The target was a bacterial histidine phosphatase family protein.

Target sequence: MKKLLVMRHGKSDWSQQADDFDRPLNKRGRGDLPHVARMLGAVESGLPDLVISSSSQRARETATGVVQALGSHLDILFQDSLYLAGVGAIRQALGGAGKDVDSVLLIGHNPGLEEWIAHLCGARVRLPTAAVAHLLLAVDAWSEVGDDCGQLQWLVIPRLIKAIGLP

Starting minibinder: MTLYEFLMQRDPEMDPEHARARAEYFEQHPEKAQGDPDEDDYKGLPFNPNDEDAIALVRAYLKQQQ

Modelled complex:
Amino acid sequence: MKKLLVMRHGKSDWSQQADDFDRPLNKRGRGDLPHVARMLGAVESGLPDLVISSSSQRARETATGVVQALGSHLDILFQDSLYLAGVGAIRQALGGAGKDVDSVLLIGHNPGLEEWIAHLCGARVRLPTAAVAHLLLAVDAWSEVGDDCGQLQWLVIPRLIKAIGLP
Amino acid sequence: MTLYEFLMQRDPEMDPEHARARAEYFEQHPEKAQGDPDEDDYKGLPFNPNDEDAIALVRAYLKQQQ
């Protein structure tokens, strides 16, 4: 069985003229990341073995910010193909993960992430910026990941994490 | 090409009803692809039209049409 954490990038900064690929996080987006990392450190299935992320600026800042706040030496695989990716590109990126990887944190964009969750488990969810969903996948290898192979365990949004006030 | 065709080309496995709903919304409300989106709750749509990534896709489509 494989563990998948699906995370949408943090809230981005719309105040500057930049190409979309290069648009960074805003203050809220950066500020949410320590809270998300603290939650991931507190839950049983929250620590990934590998991070796979879109290479867009907002996703890069999200991935590095979360890993830095976890205080770990997790590898981050940045992939251009995950920028505003659909289900097919997401499946390909996950399918390339090694057999010895048990848990992946995937960081990317909507609508592909929401559609991906629906493909895995049939759930129609909203995944706002910095939200994290955890799925258990009934597969032995990442190359086997596909439709109806997963079960949604939980989904949390940063507003809930902050309202609870984890130490 | 239309916004619907653009969305389906990028993600052929997307639910066609979701792609059509997205395309119809932004064709009727082109101003919603501008500014800092508020991702607050919405009702009656199979997608969140204020999703900043959904808006980024619409802007990519519009740039391609120029």

All structures and binding outcomes here were predicted by a model, not measured experimentally.

The first mutant, N48D, changed a binder loop asparagine that only grazed target R126. It was predicted to impair binding and was dropped. The model could not place this mutant reliably, so its contacts offered no explanation.

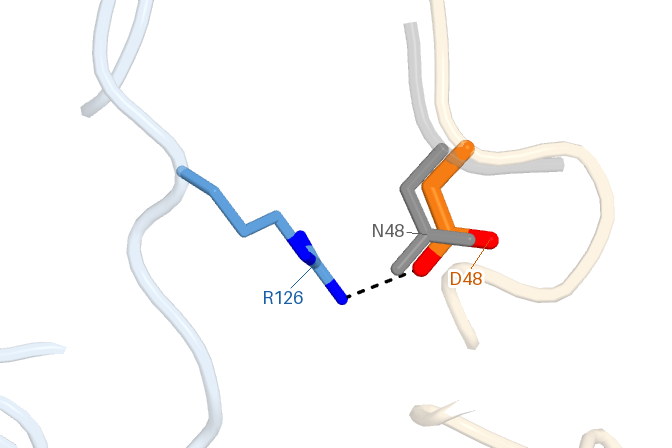
N48D beside target R126, with the old side chain gray, the new one orange and target residues blue. In every panel, a dashed line is a polar contact in that particular model; a bond that most other predictions lack is treated as absent in the text.

P37D+Y42D altered a loop where binder P37 lay against target W14 and hydrogen-bonded through its backbone to target K11, while Y42 brushed target R126. The mutant scored below the starting design and was discarded. D42 made a salt bridge with R126, but D37 held no stable contact. Losing the proline's packing may have outweighed the new charge pair, though neither mutation was tested alone.

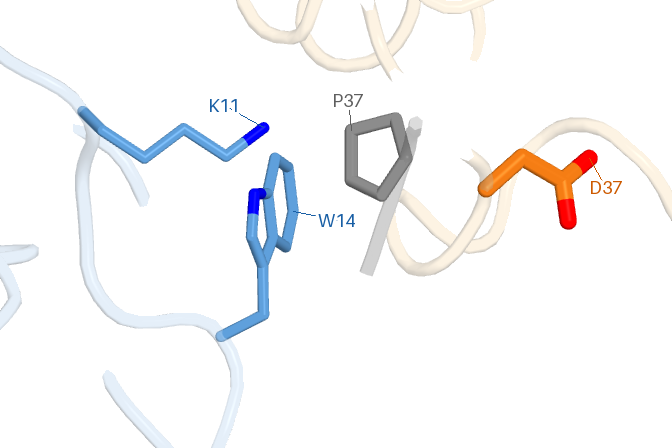
P37D with target K11 and W14.

In E39D+K43S, binder E39 had formed a salt bridge with target R8, whereas K43, also in a loop, had no lasting partner. The pair was predicted to improve binding and became the best design so far. D39 paired with target K11 and hydrogen-bonded to target T129, while S43 stayed free. The shorter acid perhaps fitted better, although the serine may also have contributed.

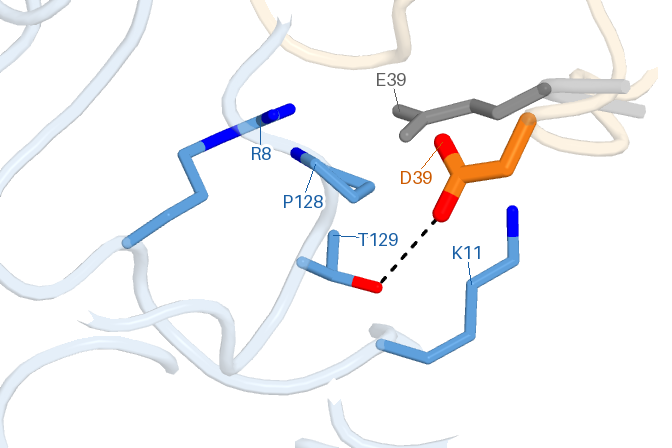
E39D among target R8, K11, P128 and T129.

P37F+R59F replaced the proline that contacted target K11 and W14, along with an arginine in the binder's third helix that also leaned on W14. This mutant scored far below the best design so far and was abandoned. No trustworthy pose emerged, so crowding of the rings around W14 was only a guess.

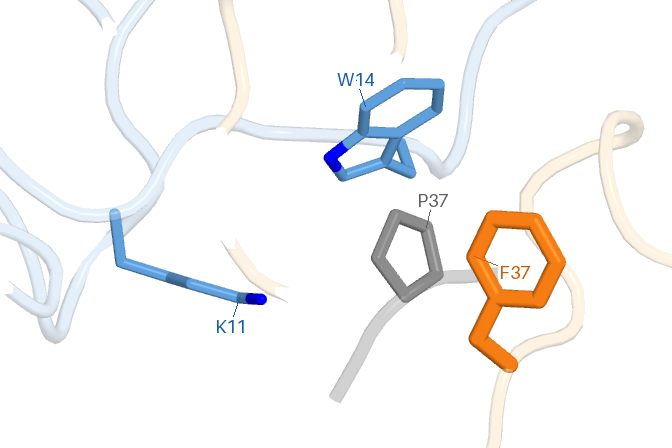
P37F laid onto the earlier design's pose, with target K11 and W14.

A54M lengthened a third-helix side chain that had scarcely reached target N110. Predicted binding improved, and the mutation was carried forward. M54 rested against target P111, suggesting that the flexible, nonpolar chain covered a surface alanine could not reach. Elsewhere, binder R22 gained a salt bridge with target E115, and binder D15 lost one with target R124.

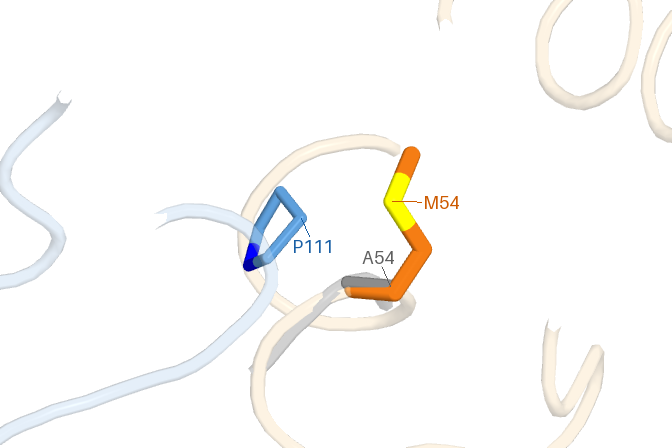
A54M next to target P111.

A turn farther along that helix, L57R replaced a leucine nestled against target L84 and P111. It was predicted to impair binding greatly, so the leucine stayed. R57 still touched both residues and added a hydrogen bond to the L84 backbone, but binder D11, E13 and M14 lost contacts with target V87, H119 and P111, respectively. A charge on this nonpolar patch probably cost more than the hydrogen bond repaid.

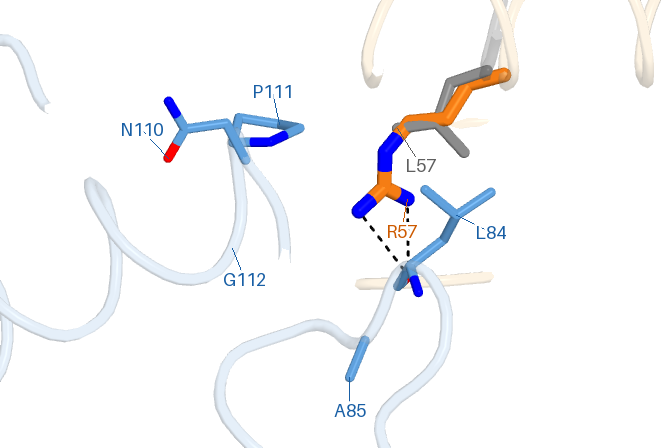
L57R with target L84, A85, N110, P111 and G112.

H18Q changed a second-helix histidine that had packed against target E115 and hydrogen-bonded to it. The mutant scored above the best design so far and took its place. Q18 lay along target R124, and binder D15 regained its salt bridge to that arginine, while binder R22 lost its bridge to E115. The benefit may have come from this rearrangement as much as from the glutamine's own contact.

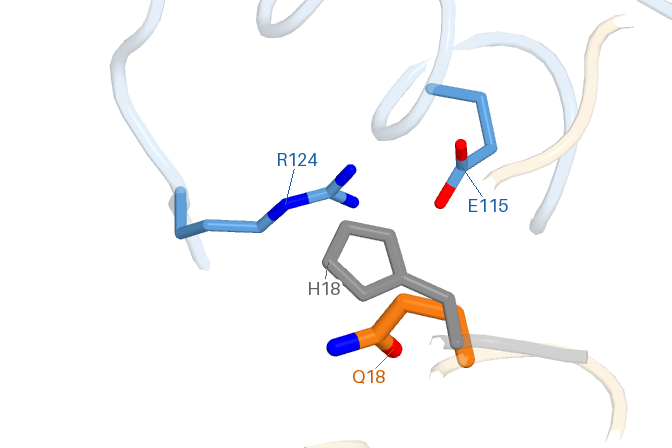
H18Q with target E115 and R124.

D38Q removed the charge from a binder loop residue in glancing contact with target K11. Predicted binding was essentially unchanged, and D38 was retained. Q38 found no regular partner, consistent with a position that contributed little.

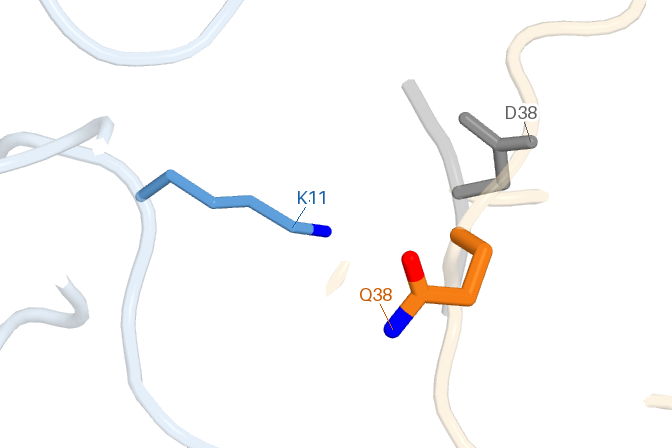
D38Q near target K11.

D53S replaced a third-helix aspartate that formed salt bridges with target R8 and R58, hydrogen-bonded to target H9, H109 and the N110 backbone, and touched target L84. The mutant scored far below the best design so far and was rejected. Its position on the target was uncertain. A small, neutral serine presumably could not stand in for a carboxylate in a pocket lined with arginines and histidines.

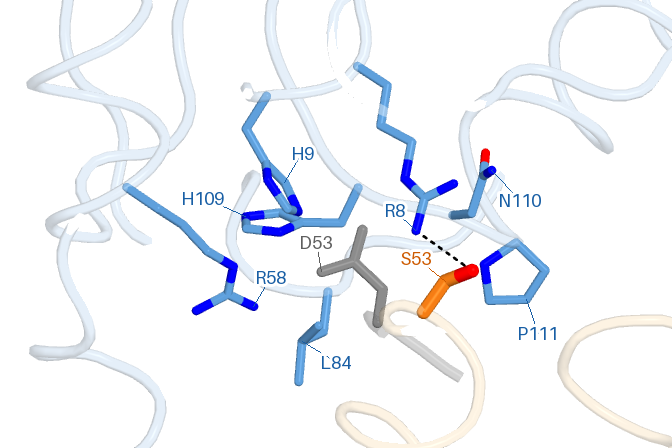
D53S with target residues including R8, H9, R58, H109 and N110.

E13F changed a binder loop glutamate that lay on target V87, paired with target R91 and hydrogen-bonded through its backbone to target H119, while sitting near the like charge of target D147. It was predicted to impair binding and was not kept. F13 packed against target V87 and G88, but the polar links were gone. Those apparently mattered more than relief from the nearby negative charge.

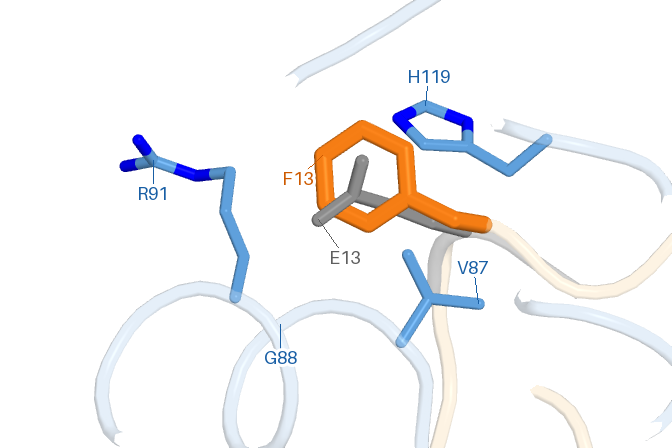
E13F with target V87, G88, R91 and H119.

In the binder's first helix, R10K exchanged an arginine that hydrogen-bonded to the backbone of target L84. The mutant scored about level with the best design so far, which kept R10. K10 merely skimmed target G86, so that hydrogen bond seemed dispensable.

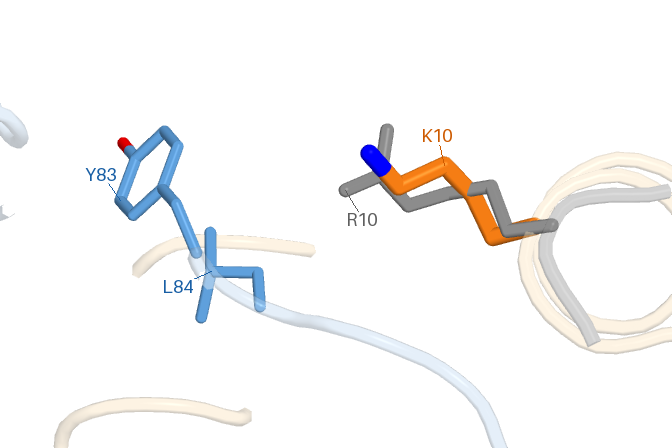
R10K beside target Y83 and L84.

D11N+E13N neutralized two binder loop acids. D11 had sat against target G86 and hydrogen-bonded to the target's V87 backbone, while E13 engaged target V87, R91 and H119. Predicted binding was severely impaired, and both acids were retained. The binder shifted, leaving N11 in faint contact with target Y83 and L84, and N13 against target S81 and A89 with a backbone hydrogen bond to G86. The acids probably helped hold the loop in register, though their shares could not be separated.

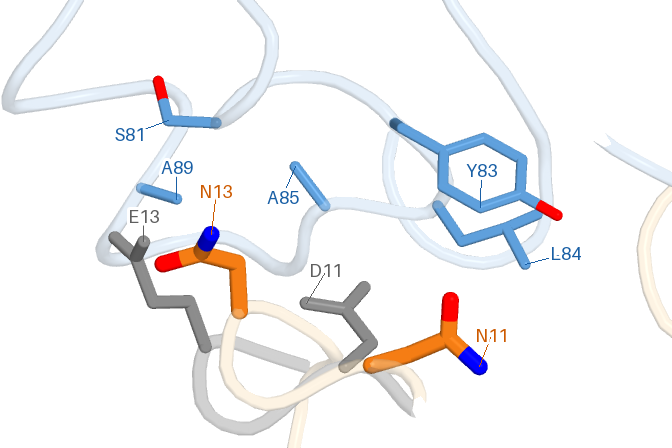
D11N+E13N with the old binder laid onto the new pose, showing target S81, Y83, L84, A85 and A89.

Q18E put a charge on the binder glutamine that rested against target R124. It scored far below the best design so far and was set aside. E18 formed a salt bridge with R124 but also sat close to target E115, and binder M14 and D15 lost contacts with target P111 and E115, respectively. Repulsion between the glutamates likely outweighed the new attraction.

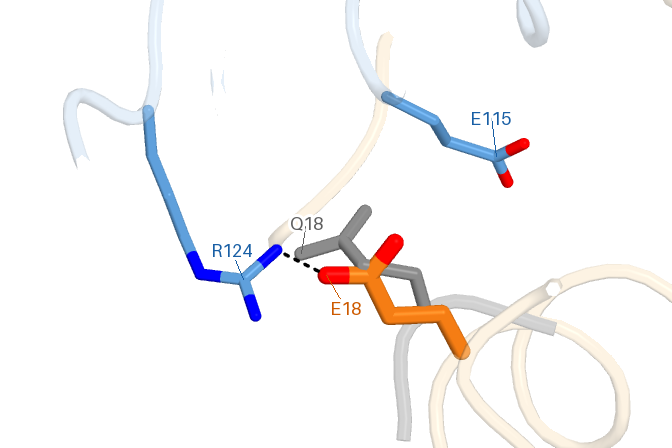
Q18E with target E115 and R124.

E13Y+R59I replaced the binder glutamate contacting target V87, R91 and H119, and the arginine lying on target W14. The combination was predicted to impair binding and went no further. I59 still touched W14, while Y13 kept only the packing on V87. The resemblance to E13F pointed toward the lost polar links, but R59I could have added to the cost.

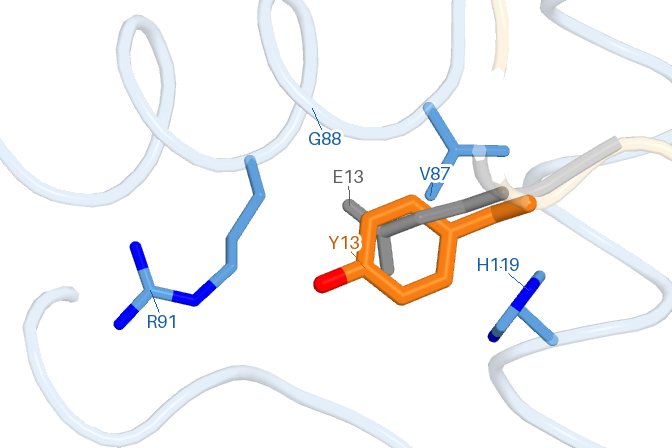
E13Y with target V87, G88, R91 and H119.

A56G+R59F altered the binder's third helix, where A56 lightly touched target W14 and D20, and R59 packed against W14. This mutant scored far below the best design so far and was dropped. F59 stayed on W14 and G56 grazed D20, but binder E52 lost its salt bridge with target R23, and binder N48 and D51 lost packing. Glycine may have loosened the helix, or phenylalanine, also present in P37F+R59F, may have fitted poorly.

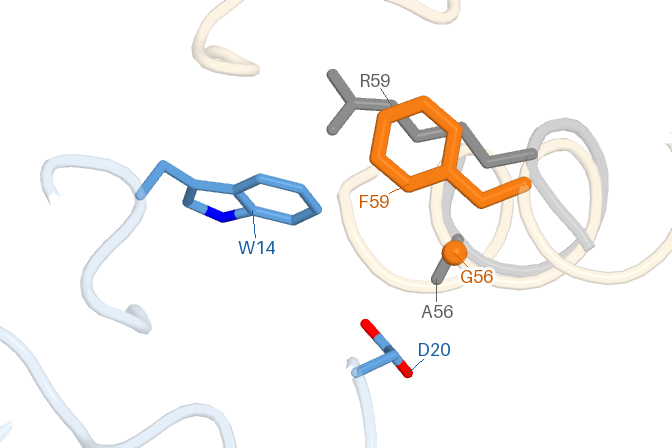
A56G+R59F with target W14 and D20.

D41T removed a binder loop aspartate's salt bridge with target R126. Predicted binding hardly moved, and D41 stayed. T41 made no persistent contact, suggesting that the bridge was worth little, as is common for charge pairs exposed to water.

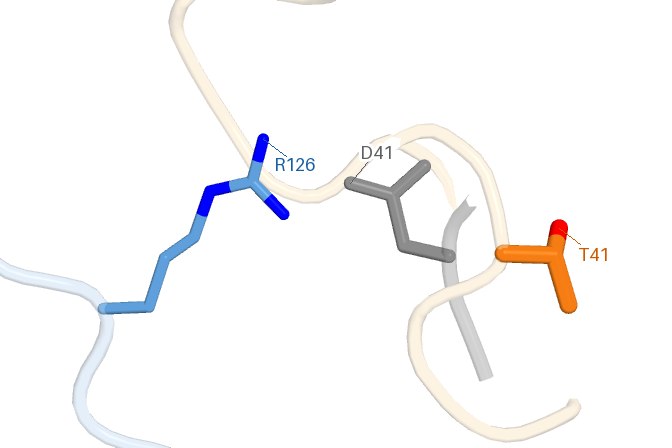
D41T near target R126.

The best design overall carried E39D+K43S+A54M+H18Q and scored far above the start, with a confidently predicted interface.

Final sequence: MTLYEFLMQRDPEMDPEQARARAEYFEQHPEKAQGDPDDDDYSGLPFNPNDEDMIALVRAYLKQQQ

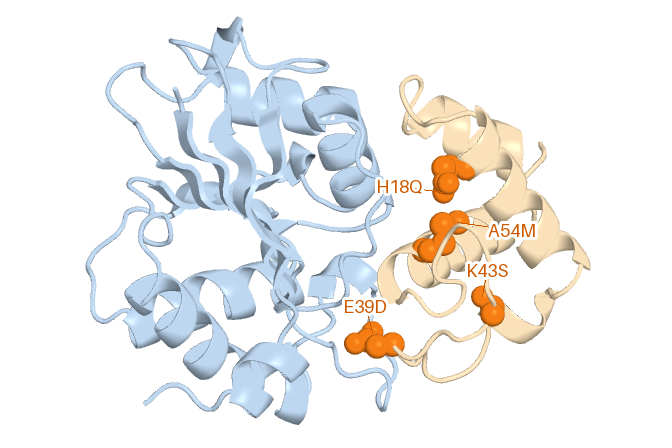
The final complex, with the target pale blue, the binder pale orange and side chains that differ from the start as orange spheres.

The predictions favored a binder that brought acids to the target's basic pocket. Binder D53 sat at its center, facing target R8, H9, R58 and H109. Beside it, binder D51 paired with target R8, and E52 with target K11 and R23, though neither was mutated. Aspartate at binder position 39 was favored together with serine at 43. The target's L84 and P111 patch suited nonpolar side chains, here binder M54 and L57. Elsewhere on the binder, the predictions preferred acids at 11 and 13, neutral glutamine at 18, and P37 and R59 against target W14, although the last two were changed only in double mutants.

The predictions argued against a positive charge at binder position 57, an acid at 18, serine at 53, aspartate at 48 and aromatic rings at 13, as well as both combinations containing F59. Binder positions 10, 38 and 41 tolerated the substitutions tried. A new salt bridge or hydrogen bond was not enough to improve predicted binding in mutants that also brought like charges together or put a charge on the nonpolar patch.